Side-chain edits to a minibinder for MsrA

The binder covered a surface of peptide methionine sulfoxide reductase MsrA where aromatic side chains from helices lay beside loops bearing glycine, proline, aspartate and phenylalanine.

Target sequence: MEIAVLGLGCFWGPEIKFSKLEGVIKTEVGYCGGDSKTVTYKEVCTCNTNHAEVVKLDFDPKIISYEKILNFFFEIHDPTTLNSQGPDFGTQYRSEIFYLSDRQKEIAESVIKKVNLKLSGNVVTKSSLLKNYCPAEEYHQRYLEKR

Starting 82-residue minibinder: QSVRSLIRENSEKFINWAVRKFKSGKLSLEEVKEEFRLFYEKHGTHYIGDAFEKGEISEEEKKEAEEFMKRVYEELMSLASQ

All structures and effects on binding were computed from a model's assessment of the interface, and none was measured.

The first mutant changed binder Glu56 to Trp, in a loop where the glutamate formed a salt bridge with target Lys42. It was likely a poorer binder than the start. Tryptophan lay against target Lys42 and Glu43, apparently a poor substitute for the charge pair.

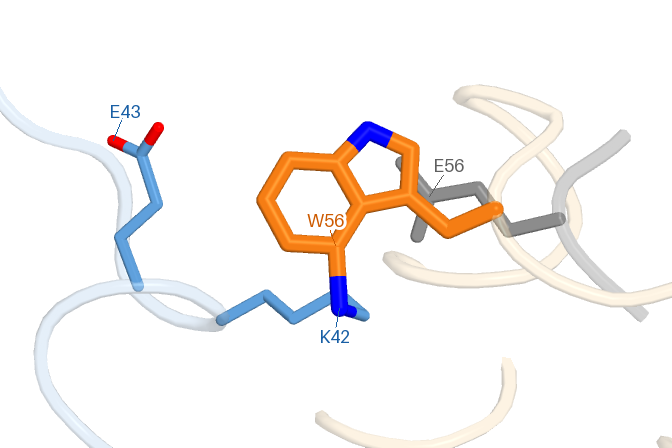
Binder Glu56 (gray) to Trp (orange), with target Lys42 and Glu43 (blue). Throughout, dashed lines are the polar contacts of just the one model drawn; the text follows the consensus of the predictions, so the two can differ.

Leu6 to Arg altered a residue in the binder's first helix that rested on target Cys45. Predicted binding stayed level, and leucine was retained. Arginine hydrogen-bonded to that cysteine's backbone, seemingly an even trade.

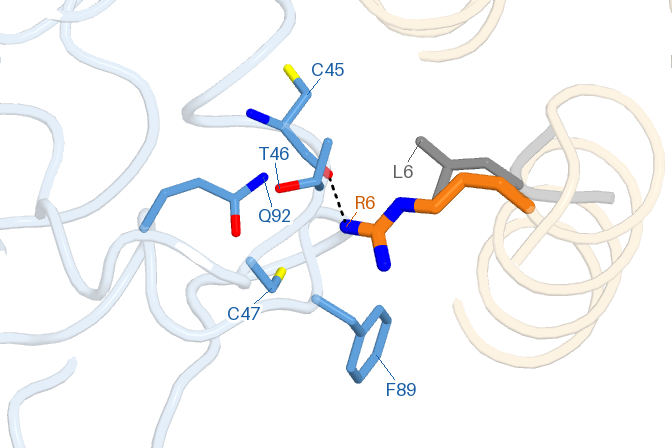
Binder Leu6 to Arg, with target Cys45, Thr46 and Cys47.

Further along that helix, Trp17 to Leu replaced a ring that covered target Gly86 and Pro87 and hydrogen-bonded to the glycine backbone. This mutant was predicted to be a far weaker binder. It could not be placed reliably, perhaps because leucine lacks a broad face to lay against this loop.

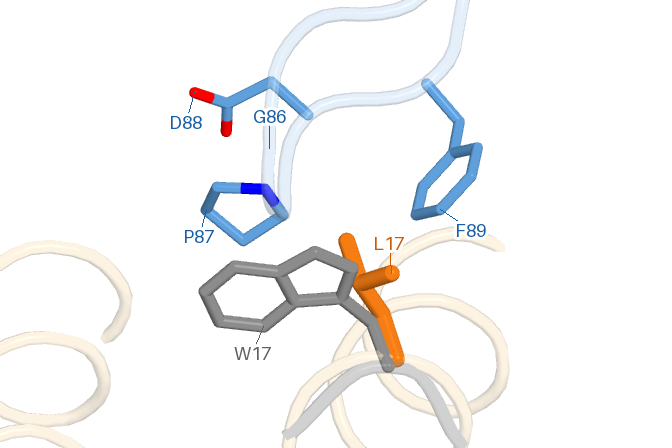
Binder Trp17 to Leu, overlaid on the earlier pose, with target Gly86 and Pro87.

Trp17 to Met put a flexible chain in place of the same loop-covering ring. In the model, this binder greatly underperformed the start. Its placement was also uncertain, suggesting that hydrophobicity alone was insufficient here.

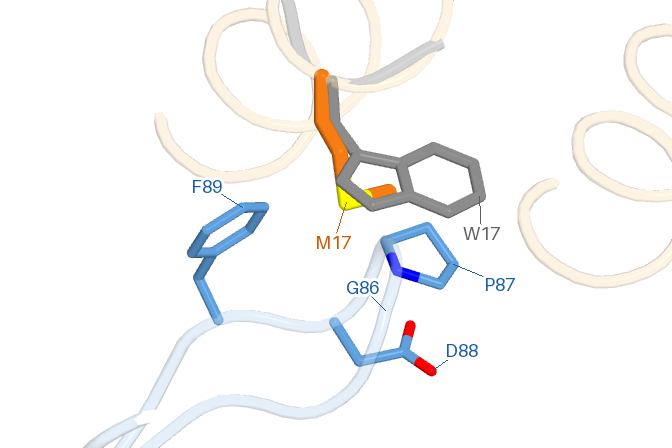
Binder Trp17 to Met, overlaid on the earlier pose, with target Gly86 and Pro87.

Binder Asn10 to Arg lengthened a first-helix residue that only grazed target Phe89. The predicted outcome was a large improvement, making this mutant the current lead. Arginine hydrogen-bonded to target Gln92 and the backbones of Cys45 and Phe89. Its reach and multiple donors probably let it tie separate stretches of the target to the helix.

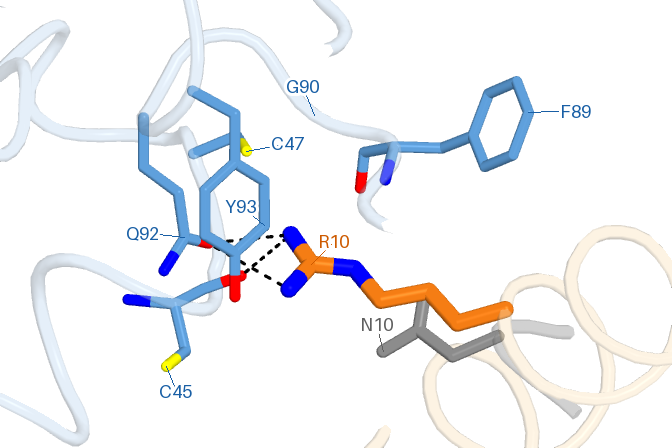
Binder Asn10 to Arg, with target Cys45, Phe89 and Gln92.

With Arg10 carried forward, binder Trp17 to Tyr exchanged the ring lying over target Gly86 and Pro87. The mutant was likely on par with the current lead, so tryptophan stayed. Tyrosine covered the same residues, suggesting that either flat ring could serve.

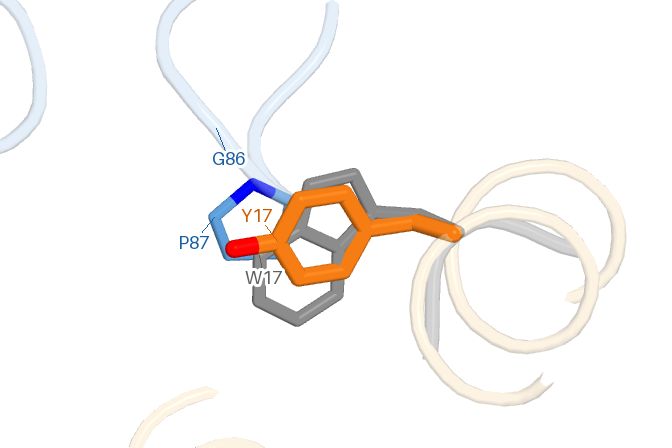
Binder Trp17 to Tyr, with target Gly86 and Pro87.

In the binder's second helix, Lys42 to Trp replaced a side chain that touched target Cys10 and Trp12 and paired with Asp88. Predicted binding dropped sharply. No dependable arrangement of the complex emerged, and both added bulk and lost charge were plausible causes.

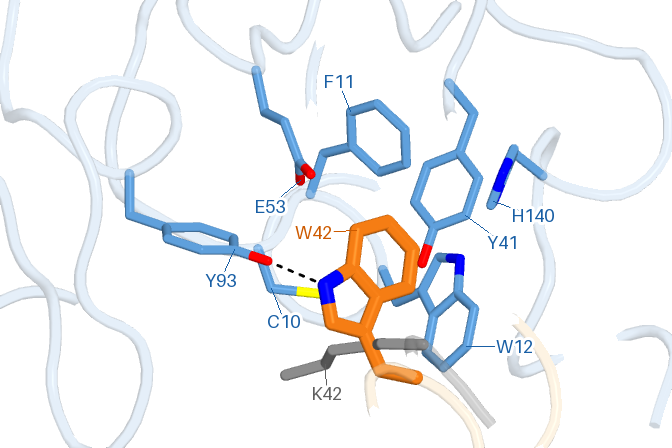
Binder Lys42 to Trp, with target Cys10, Trp12 and Tyr93.

Binder Lys54 to Asp reversed the charge of a second-helix residue that scarcely reached target Thr40. This mutant was predicted to be a stronger binder and became the current lead. Aspartate formed a salt bridge with target Lys42, which now lay against binder Asp50 instead of Ala51. The gain probably came from offering that lysine an opposite charge.

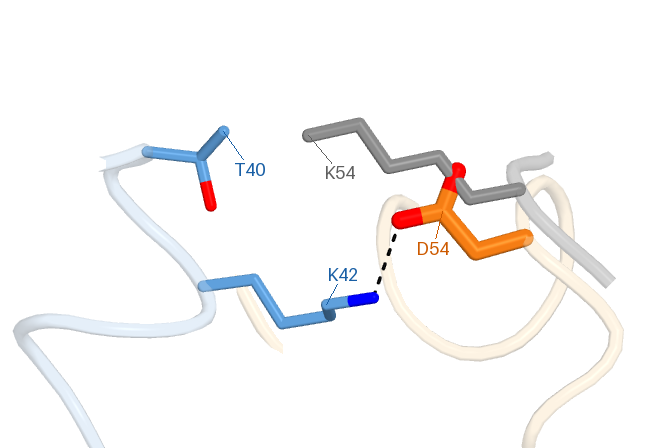
Binder Lys54 to Asp, with target Thr40 and Lys42.

Binder Lys13 to His changed a first-helix residue that leaned on target Phe89. The mutant outperformed the current lead in the prediction and replaced it. Histidine hydrogen-bonded to the backbone of target Gly86 and nestled against Pro87, Asp88 and Phe89. A compact polar ring seemed to suit this loop, although contacts also shifted elsewhere.

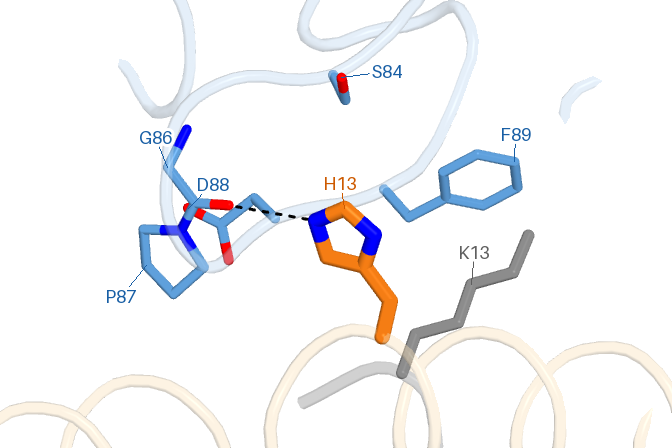
Binder Lys13 to His, with target Gly86, Pro87, Asp88 and Phe89.

Binder His43 to Trp enlarged a second-helix residue touching target Tyr93. The computed outcome was essentially no change, and histidine stayed. Tryptophan met target Cys45 instead, and gains and losses elsewhere may have cancelled.

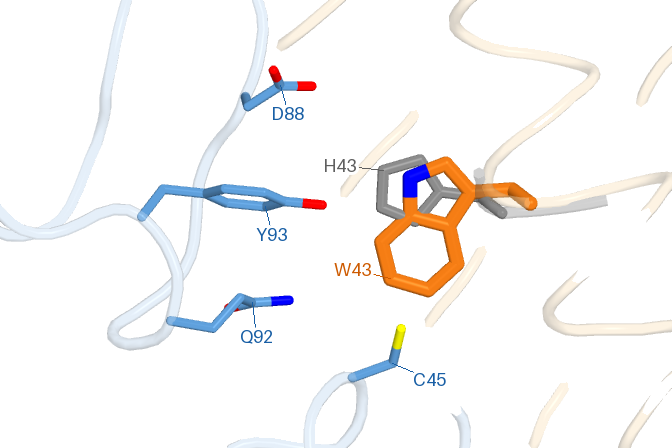
Binder His43 to Trp, with target Cys45 and Tyr93.

Binder Ile48 to Val shortened a second-helix residue with no consistent target contact. The mutant likely matched the current lead and was not kept. Valine made no lasting contact either, which probably explains the indifference.

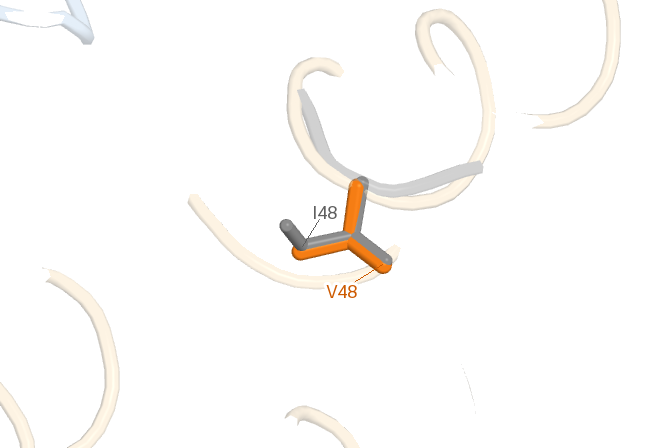
Binder Ile48 to Val, with no target residue near enough to draw.

Binder Lys42 to Phe removed the charge paired with target Asp88, beside Cys10 and Trp12. Modelled binding fell steeply. Phenylalanine kept only the Trp12 contact, and binder Glu34 and Leu38 lost their hold on target Arg147. A nonpolar ring apparently could not stand in for the charged lysine.

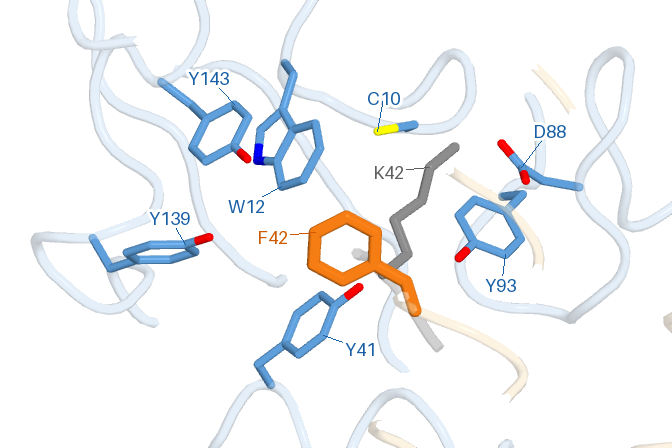
Binder Lys42 to Phe, with target Cys10, Trp12 and Asp88.

Binder Arg37 to Lys preserved the charge of a second-helix residue that brushed target Arg147. The mutant was predicted to be an equivalent binder, and arginine stayed. Lysine made similarly marginal contact, so little seemed to depend on the choice.

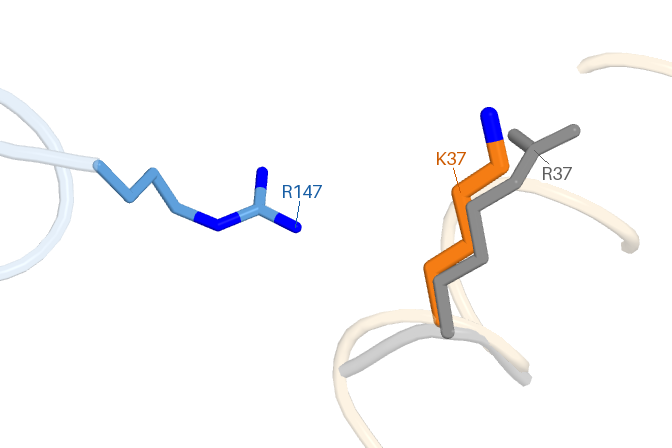
Binder Arg37 to Lys, with target Arg147.

Binder Trp17 to Gln substituted an amide for the ring on target Gly86 and Pro87. The mutant underperformed the current lead in the model. Glutamine still touched both residues, but probably covered them less well. The loss was milder than with leucine or methionine, though those were tested before Arg10, His13 and Asp54 joined the binder.

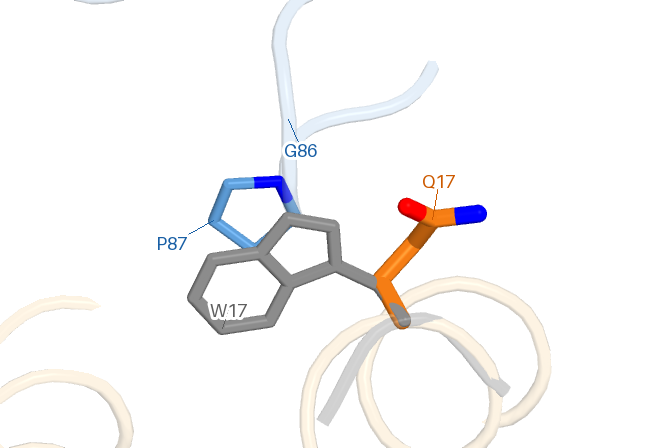
Binder Trp17 to Gln, with target Gly86 and Pro87.

Binder Asp54 to Ile put a hydrophobic group where the acid had paired with target Lys42. The predicted outcome was a decline. Isoleucine hardly reached the lysine, supporting the inference that negative charge mattered here, beyond simply removing the original positive one.

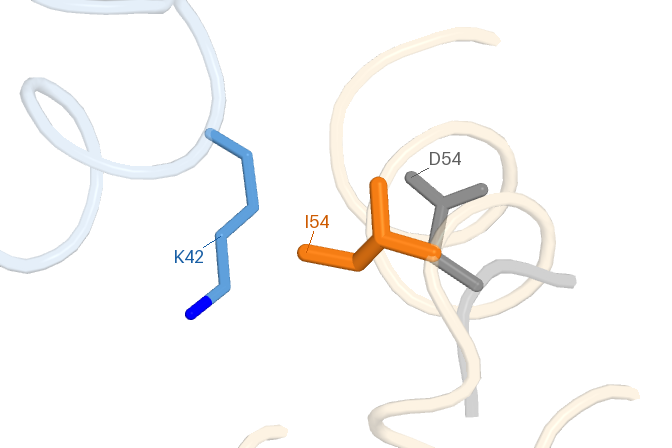
Binder Asp54 to Ile, with target Lys42.

Binder Lys42 to Tyr placed a hydroxyl-bearing ring where lysine met target Cys10, Trp12 and Asp88. It was likely a far poorer binder than the current lead. Tyrosine nevertheless made extensive contact, including hydrogen bonds to target Glu53, Gln92 and Tyr93. Those gains do not explain the result, but like the other aromatic replacements it lacked a charge to pair with Asp88.

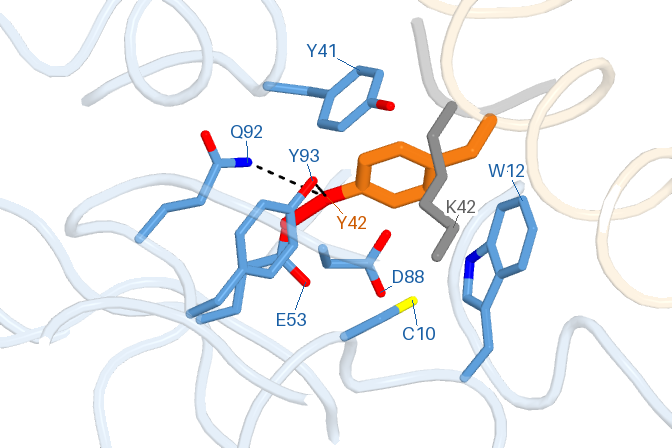
Binder Lys42 to Tyr, with target Glu53, Asp88, Gln92 and Tyr93.

The best design overall combined Asn10 to Arg, Lys13 to His and Lys54 to Asp. It was predicted to bind far better than the start, with a confidently modelled interface.

Final sequence: QSVRSLIRERSEHFINWAVRKFKSGKLSLEEVKEEFRLFYEKHGTHYIGDAFEDGEISEEEKKEAEEFMKRVYEELMSLASQ

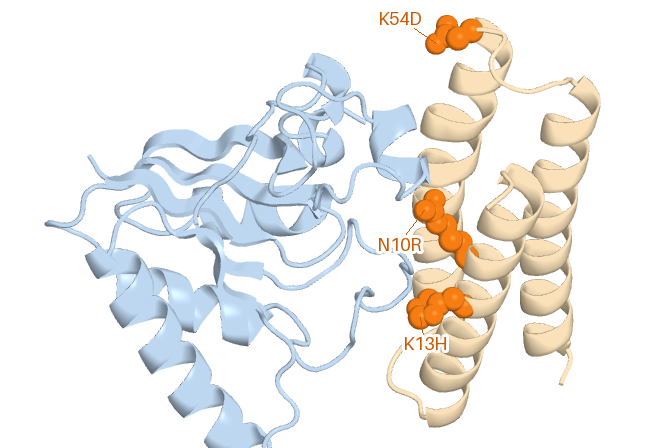
The final complex, with the target pale blue, the binder pale orange, and binder Arg10, His13 and Asp54 as orange spheres.

Along the binder's first helix, the predictions favored side chains that engaged the target's backbone: arginine at 10 to bridge target Cys45 and Phe89, histidine at 13 to bond with target Gly86, and tryptophan or tyrosine at 17 to cover target Gly86 and Pro87. Along the second helix and the adjoining loop, they favored complementary charges, with binder Lys42 facing target Asp88, and acids at 54 and 56 facing the target's own Lys42. Binder Glu41 and His46 also met target Trp12 and Tyr143, but were never varied.

Binder positions 6, 37, 43 and 48 tolerated the edits tried without benefiting. The predictions argued against non-aromatic residues at 17, aromatic rings at 42 even when they added contacts, and hydrophobic replacements for the acids at 54 and 56.